Side-chain substitutions in a nanobody against a cyanobacterial SRPBCC family protein

The starting design is a 126-residue nanobody that sits against an SRPBCC family protein from Cyanophyceae, touching it with all three CDR loops. All structures and binding effects described here are computed; none has been measured.

Target sequence: MEIFSIEKTLLINAPTNEVFDALTNSNKIVQYYPLEEVISDWQVDSEIICKGNVDGNSFSDYGKIDVLLPNEKFQYTYWSTNHGTERTSQNYVTICYSLSEQDNGTTLTLEQKNIQSEPIYLQMLQVWDFLLSNLKNFVEKNRSSTV

Starting nanobody sequence: DVQLVESGGGLVQAGGSLRVSCAASGRTFSIIAMGWFRQAPGKEREFVAAIIPVGGSTYYADSVKGRFTISRDSAKNTVYLQMNSLKPEDTAVYYCAAVVPKGLYFTLDEEGFNYWGQGTQVTVSS

Here is the predicted structure of the unmutated complex.
Amino acid sequence: MEIFSIEKTLLINAPTNEVFDALTNSNKIVQYYPLEEVISDWQVDSEIICKGNVDGNSFSDYGKIDVLLPNEKFQYTYWSTNHGTERTSQNYVTICYSLSEQDNGTTLTLEQKNIQSEPIYLQMLQVWDFLLSNLKNFVEKNRSSTV
Amino acid sequence: DVQLVESGGGLVQAGGSLRVSCAASGRTFSIIAMGWFRQAPGKEREFVAAIIPVGGSTYYADSVKGRFTISRDSAKNTVYLQMNSLKPEDTAVYYCAAVVPKGLYFTLDEEGFNYWGQGTQVTVSS
């Protein structure tokens, strides 16, 4: 009935190209998100398949890249077997990362649209705080360790 | 994968205090929440306390509120349960448990906790 959306903004103390690479590099994503594998050709219209295993239970998440503007914007659709919905176009959410250059860092804005449940919306607020914290820590830590 | 190891259990007299610890290892970045459950002989396992480190939210069963405190040491990936004013009915095996999200989804009920330690015995003598 009601549709929800999430928007979160944070500062990452790293250049936009490093943040963008962390978001669009399959080998990097699995180092900060709770996934085992990310499969994509990393082009607009390419599928994204995210695979994971938690406590011996495998899952697969599916999406399609809508926007891939280097160092500026990455948007994709997303559906998970764990959402408890049918895998139809109206049950996909849209996830968008927008990057804006700051003096010595990046302002990242995360949006998730088409959330169709208030309980899920409230839970995803906490999940995104967790995921974005992991992303920030990963990018900033790898930058500071380049000697 | 995530591994959890409890420590600090033992025998204590009623009214006493005890602290149990849980160290997480492996892919610890994947853990959104950690908590404690307990199981007394002949009873079902019950929720005790949980913490979501990002944002600092803590949760307690009514039976332990005001007596137990859950806390976290992020540098060591360790969660503590400080148990004060212990009663004989607190006697149980205490299990550490962790929540790893699946498809950006999680719950804090027992089914949402996907990784478990082996447990540590806490015995409160009268």
């Amino acid at each position: 009935m009601e549709i929800f959306s999430i928007e979160k903004t944070l500062l990452i103390n790293a250049p936009t190209n490093e943040v963008f690479d962390a978001l669009t590099n399959s080998n990097k994503i699995v180092q900060y998100y709770p996934l085992e594998e990310v499969i994509s050709d990393w082009q607009v219209d390419s599928e994204i398949i995210c695979k994971g295993n938690v406590d011996g239970n495998s899952f697969s998440d599916y999406g399609k890249i809508d926007v891939l503007l280097p160092n500026e914007k990455f948007q994709y659709t997303y559906w998970s077997t764990n959402h408890g919905t049918e895998r139809t176009s109206q049950n996909y959410v849209t996830i968008c990362y927008s990057l804006s250059e700051q003096d010595n860092g990046t302002t990242l804005t995360l949006e998730q649209k088409n959330i169709q449940s208030e309980p899920i919306y409230l839970q995803m607020l906490q999940v995104w705080d967790f995921l974005l914290s992991n992303l920030k820590n990963f990018v900033e830590k790898n930058r500071s360790s380049t000697v | 994968d995530v591994q959890l190891v409890e420590s600090g259990g033992g025998l204590v007299q009623a009214g006493g205090s005890l602290r149990v610890s849980c160290a997480a290892s492996g892919r610890t970045f994947s853990i959104i929440a950690m908590g404690w459950f307990r199981q007394a002989p002949g009873k079902e396992r019950e929720f005790v306390a949980a913490i979501i480190p990002v944002g600092g939210s803590t949760y307690y069963a009514d039976s332990v509120k005001g007596r137990f405190t859950i806390s976290r040491d992020s540098a060591k990936n360790t969660v503590y349960l400080q148990m004060n004013s212990l009663k004989p009915e607190d006697t149980a095996v205490y299990y550490c448990a962790a929540v790893v999200p699946k498809g950006l989804y999680f719950t804090l009920d027992e089914e949402g906790f996907n990784y478990w330690g082996q447990g540590t015995q806490v015995t409160v003598s009268s």

Residues are numbered sequentially along each chain, without an antibody numbering scheme. CDR1 lies along target residues 30 to 35 and reaches the helix running through target Gln123, Val127 and Phe130. CDR2 touches that helix too, while CDR3 spans from it to the target's Val54, Asp55, Phe59 and Tyr78. Each candidate makes one substitution in the nanobody and is compared with the working design, the best so far.

The first candidate carries p.Ile32Tyr in CDR1. Its predicted consequence is greatly weakened binding. Ile32 rests against target Val127 and Phe130, a nonpolar surface suited to a compact aliphatic group. With tyrosine, no reliable binding arrangement emerges, perhaps because the long ring cannot fit. Isoleucine stays.

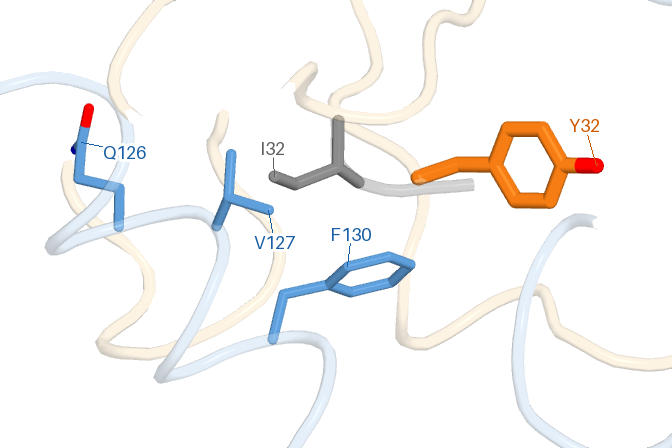
The p.Ile32Tyr variant is overlaid on the earlier pose, with the old side chain gray, the new one orange, and target Gln126, Val127 and Phe130 blue. Dashes in these pictures mark polar contacts in a single prediction; a bond that most other predictions lack is treated as absent in the text.

In CDR3, p.Tyr115Ser is predicted to be highly unfavorable for binding. Tyr115 lies against target Val54 and Asp55 and hydrogen-bonds to the Asp55 backbone. Serine keeps a hydroxyl but presumably lacks the reach and surface to do either job, and the variant cannot be placed with confidence.

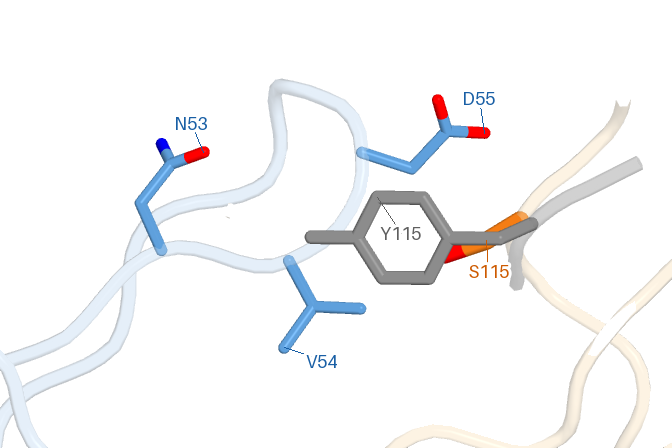
The p.Tyr115Ser site is shown with target Asn53, Val54 and Asp55.

Predicted affinity for the p.Tyr115Gln variant goes down sharply. Glutamine only grazes target Val54 and Asp55, without the hydrogen bond. Elsewhere, nanobody Tyr105 trades target Gln123 for His83, and contacts with target Pro34 and Met124 disappear. Both replacements suggest that polarity cannot stand in for the ring, so Tyr115 remains.

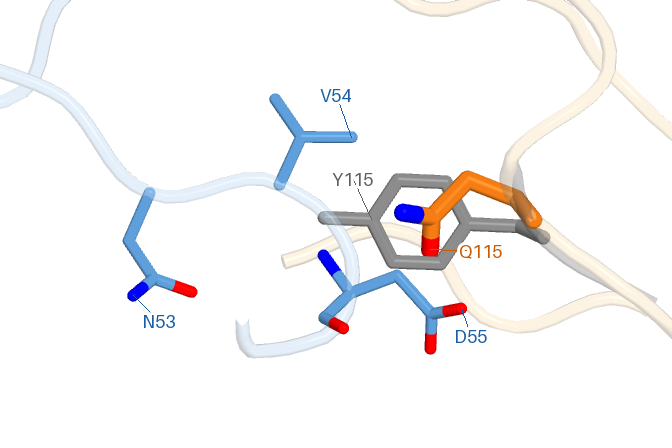
Target Asn53, Val54 and Asp55 appear beside p.Tyr115Gln.

By the model's reckoning, the p.Lys102Arg variant is a stronger binder than the working design. Lysine at this CDR3 position touches target Val54 and Phe59; arginine keeps both and adds Asn82, plausibly because its broad guanidinium group extends farther at the same charge. Nanobody Pro101 also gains target Pro34, Leu104 gains target Trp128, and nanobody Tyr59 hydrogen-bonds to target Gln126. This candidate becomes the working design.

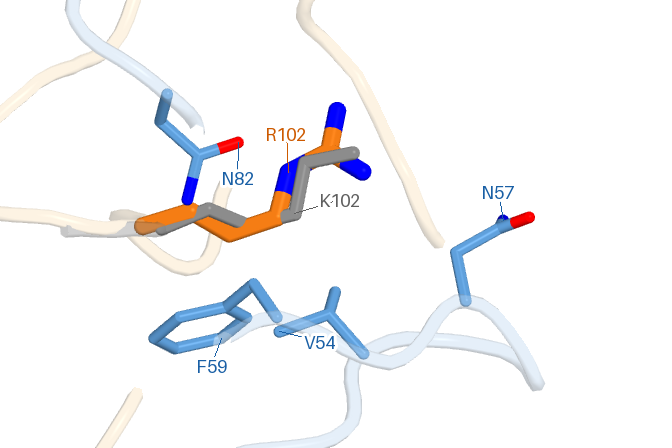
The p.Lys102Arg substitution is drawn with target Val54, Asn57, Phe59 and Asn82.

For p.Phe29His in CDR1, the computed consequence is much weaker binding. Phe29 nestles against target Gln31 and Tyr32 while its backbone hydrogen-bonds to Asn134. Histidine retains that bond and the Tyr32 contact but loses Gln31. Its smaller, more polar ring probably covers this patch less well, and it is not adopted.

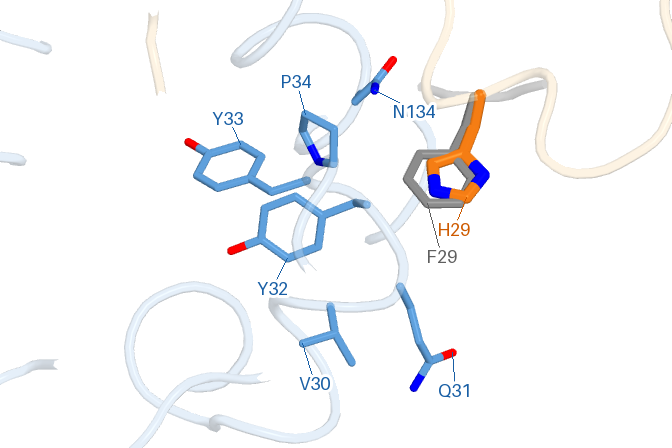
The p.Phe29His site is shown with target residues Val30 to Pro34 and Asn134.

In CDR3, p.Phe106Tyr is modelled as unfavorable for binding. Phe106 lies across target Gln123, Gln126 and Val127. Tyrosine keeps the outer two contacts, hydrogen-bonds to Gln126 instead of packing against it, and makes a backbone bond to Gln123. However, nanobody Tyr59 loses its bond to Gln126, and Gly103 loses a backbone bond to target His83. The new bonds apparently do not repay these losses, and Phe106 stays.

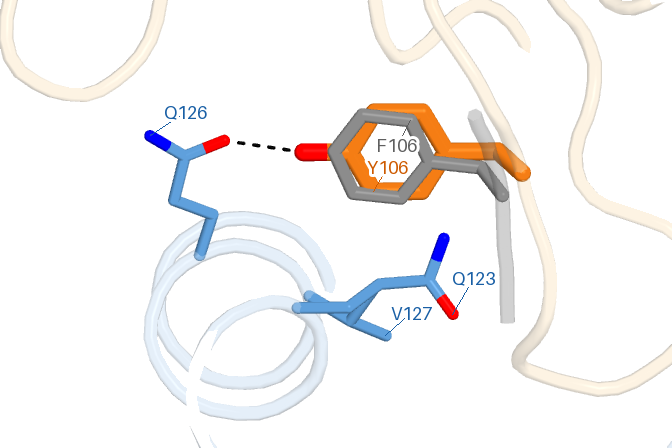
Target Gln123, Gln126 and Val127 are drawn around p.Phe106Tyr.

Predicted affinity for the p.Val100Leu variant falls steeply. Val100, in CDR3, meets the target's Val54 in a small hydrophobic contact. Leucine is only one carbon larger, yet leaves the complex without a dependable pose. The site may need valine's short, beta-branched shape, which is retained.

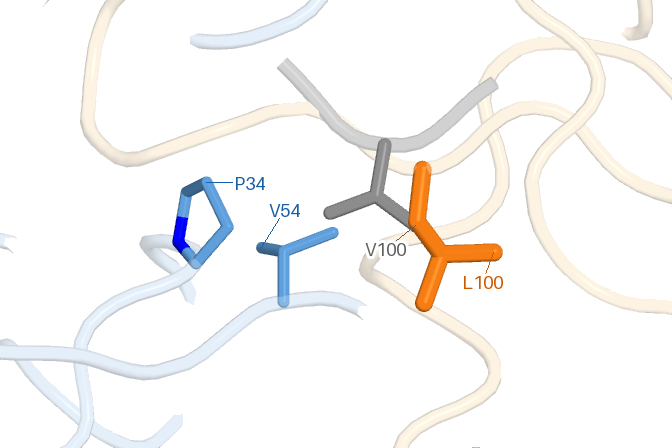
The p.Val100Leu substitution appears with target Pro34 and Val54.

The model reckons the p.Tyr105Leu variant a stronger binder than the working design. Tyrosine at this CDR3 position touches only target Gln123, whereas leucine settles among His83, Ile120, Gln123 and Met124. A branched aliphatic group seems to enter this partly hydrophobic recess more readily than a flat ring. Nanobody Phe29 also picks up target Tyr33, although the bond from nanobody Tyr59 to target Gln126 is lost. The working design now carries Arg102 and Leu105.

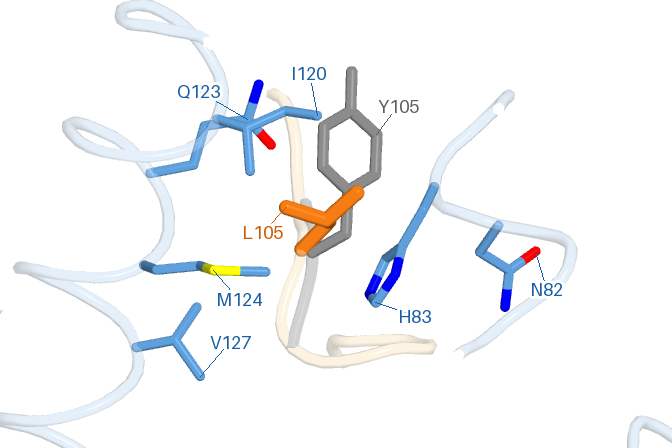
The p.Tyr105Leu site is shown with target Asn82, His83, Ile120, Gln123, Met124 and Val127.

With p.Arg27Val in CDR1, the expected consequence is severely weakened binding. Arg27 hydrogen-bonds to the backbone of target Val30 and Leu35, a task suited to a long side chain with several donors. Valine's side chain has none, which may explain why no trustworthy pose is found. Arginine is kept.

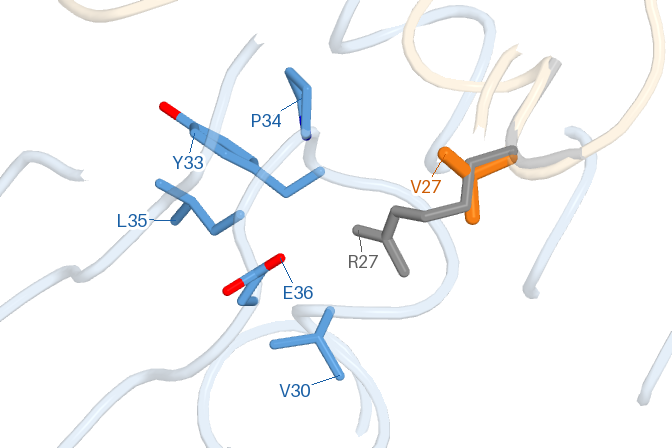
The p.Arg27Val variant is superposed on the earlier pose beside target Val30, Tyr33, Pro34, Leu35 and Glu36.

In CDR3, p.Gly103Pro is computed to be very unfavorable for binding. Gly103 makes a backbone hydrogen bond to target His83; with proline, the nanobody's placement becomes uncertain. Proline lacks an amide hydrogen, restricts the backbone and adds bulk, any of which could disrupt this loop. Glycine remains.

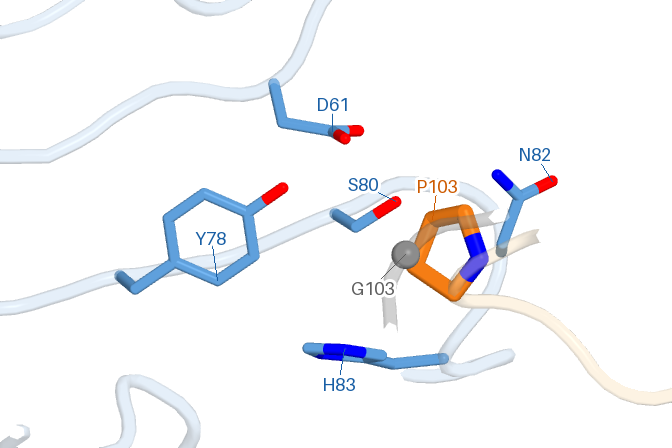
The p.Gly103Pro variant is laid over the earlier pose near target Asp61, Tyr78, Ser80, Asn82 and His83.

Predicted affinity for the p.Phe106Leu variant drops far. Leucine preserves the backbone bond to target Gln123 but gives up the ring's packing against Gln123, Gln126 and Val127. Neighboring nanobody residues also lose target Pro34, His83 and Val127. Given the tyrosine result, this helix face appears to prefer an unsubstituted aromatic ring, so Phe106 stays.

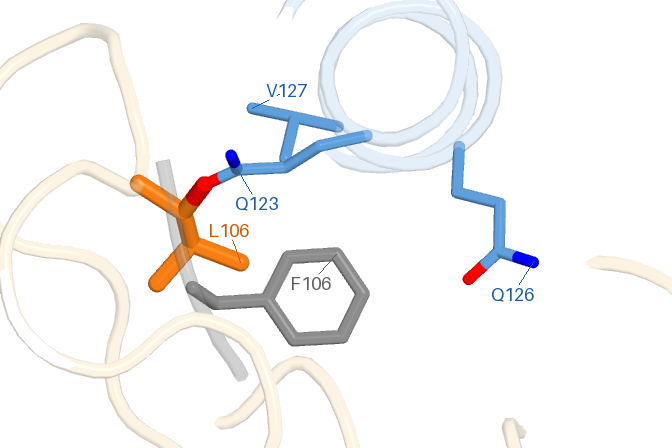
Target Gln123, Gln126 and Val127 appear beside p.Phe106Leu.

In the model's estimate, the p.Ser30Asp variant is a much weaker binder than the working design. Both residues touch target Pro34 from CDR1, so the local contacts do not explain the decline. Nanobody Phe29 loses target Tyr33 and Leu104 loses Trp128, while CDR3 gains contacts with target Asn82. A charge may be costly beside this nonpolar surface, and serine is retained.

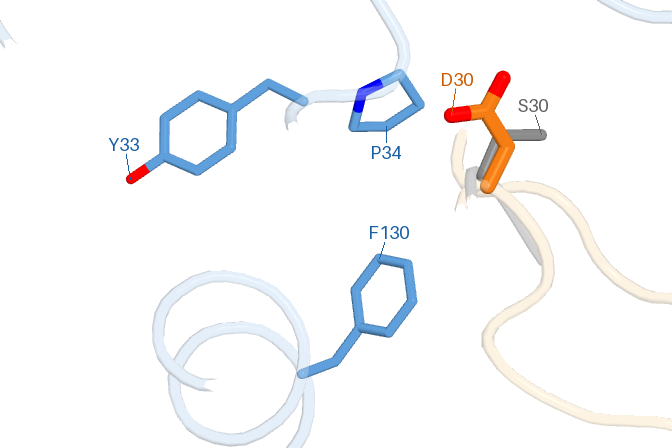
The p.Ser30Asp substitution is drawn with target Tyr33, Pro34 and Phe130.

For p.Leu105Phe, the predicted consequence is greatly weakened binding. Leucine's contacts with target His83, Ile120, Gln123 and Met124 give way to a faint brush with Asn82 and Gln123. Phenylalanine is hydrophobic yet, like the original tyrosine, fails to fill the recess, suggesting that shape is decisive. Leu105 stays.

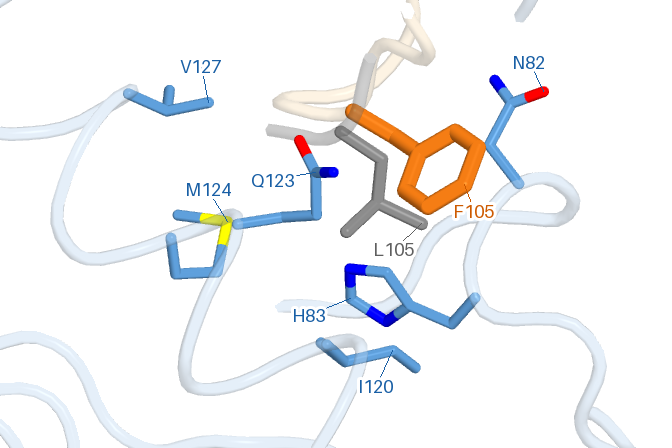
The p.Leu105Phe site is shown with target Asn82, His83, Ile120, Gln123, Met124 and Val127.

In CDR3, p.Pro101Tyr is expected to be strongly unfavorable for binding. Tyrosine keeps proline's contacts with target Pro34, Val127 and Phe130 and adds Leu131. Meanwhile, nanobody Leu104 loses target Tyr78, Val127 and Trp128. The larger residue seems to gain its contact by displacing a valuable neighbor, and proline is kept.

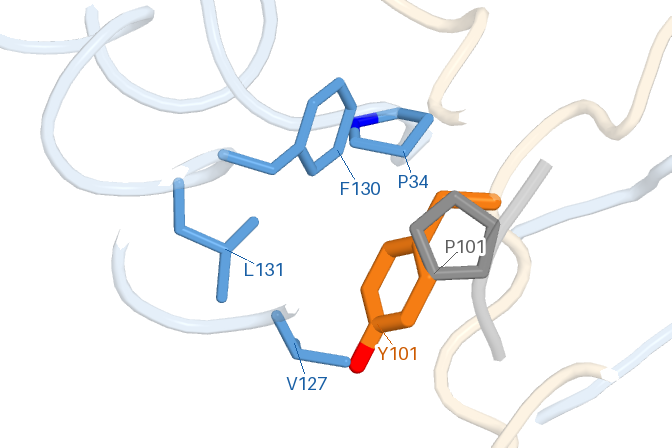
Target Pro34, Val127, Phe130 and Leu131 are drawn around p.Pro101Tyr.

Predicted affinity for the p.Phe29Arg variant goes down heavily. Phe29 now lies against target Gln31, Tyr32 and Tyr33, and arginine yields no convincing pose. As with histidine, a more polar side chain appears to be a poor replacement for the phenyl ring, which remains.

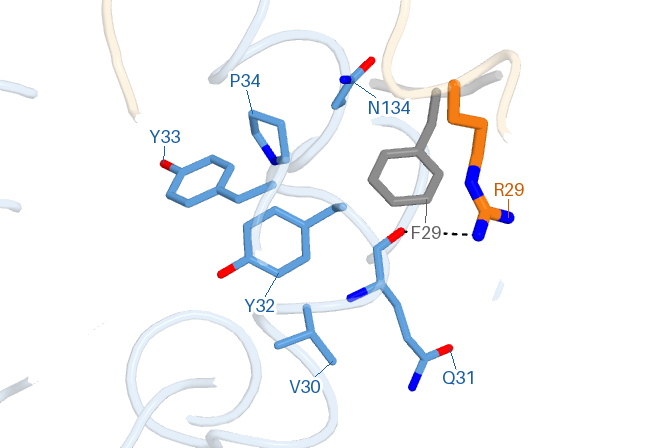
The p.Phe29Arg substitution appears with target residues Val30 to Pro34 and Asn134.

By the model's reckoning, the p.Thr107Ile variant is a far weaker binder than the working design. Threonine at this CDR3 position skims target Gln123, and isoleucine merely skims Ile120 and Met124 as well. The interface shifts: nanobody Ile32 loses target Val127, Gly103 its bond to His83, and Leu104 trades Met124 for Leu131. Gains at target Tyr78 and Asn82 apparently fail to compensate, and threonine stays.

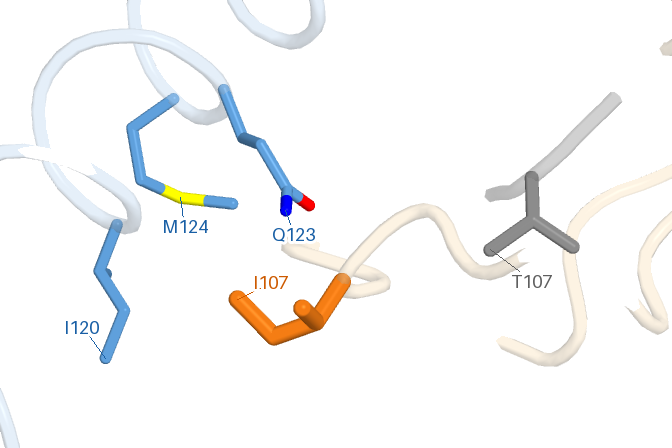
The earlier nanobody is overlaid on the p.Thr107Ile pose beside target Ile120, Gln123 and Met124.

With p.Asp109Ala in CDR3, the computed consequence is essentially preserved binding. Neither residue makes lasting contact with the target, which plausibly explains why removing the charge matters little. The working design keeps aspartate.

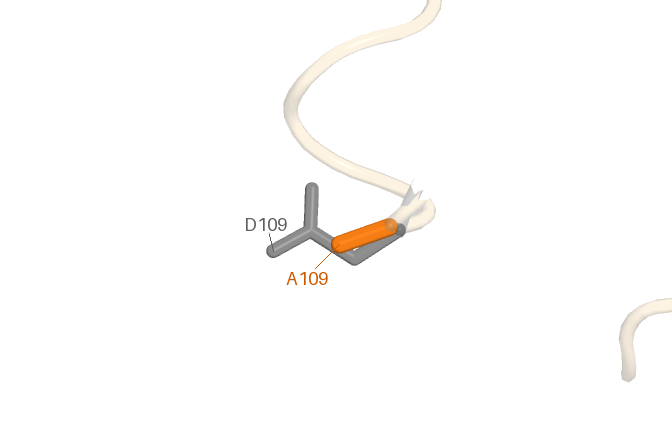
The p.Asp109Ala site is shown, with no target residue near enough to draw.

The best design overall combines p.Lys102Arg and p.Tyr105Leu. It is predicted to bind far better than the starting nanobody, with a confidently modelled interface.

Final nanobody sequence: DVQLVESGGGLVQAGGSLRVSCAASGRTFSIIAMGWFRQAPGKEREFVAAIIPVGGSTYYADSVKGRFTISRDSAKNTVYLQMNSLKPEDTAVYYCAAVVPRGLLFTLDEEGFNYWGQGTQVTVSS

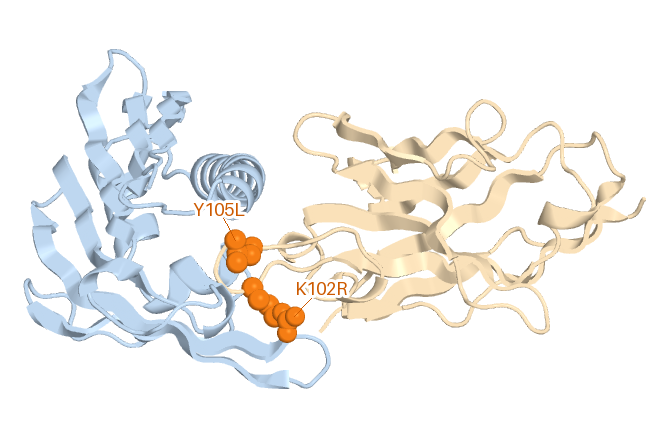
The final complex shows the target in pale blue, the nanobody in pale orange, and the side chains from p.Lys102Arg and p.Tyr105Leu as orange spheres.

The predictions favor a binder whose CDR3 fits closely against the target's helix and neighboring surfaces. Compact nonpolar residues form its core: Val100 at target Pro34 and Val54, Pro101 at Pro34, Val127 and Phe130, Leu104 at Tyr78, Met124, Val127 and Trp128, and Leu105 at His83, Ile120, Gln123 and Met124. Leu104 is never varied, so its role is inferred from contacts alone. Arginine is preferred at 102, reaching target Phe59 and Asn82, and glycine at 103, bonding to target His83. Phe106 supplies a plain ring for the helix face, and Tyr115 a ring and hydroxyl for target Val54 and Asp55.

In CDR1, the predictions favor Arg27 for bonds to the target backbone, Phe29 against target Gln31 to Tyr33, a small neutral residue at 30, and Ile32 against target Val127 and Phe130. They disfavor extra bulk at nanobody positions 32, 100, 101 and 107, aromatic rings at 105, proline at 103, and replacement of the rings at 29, 106 and 115. An added contact is of little value when it costs a neighboring residue its fit.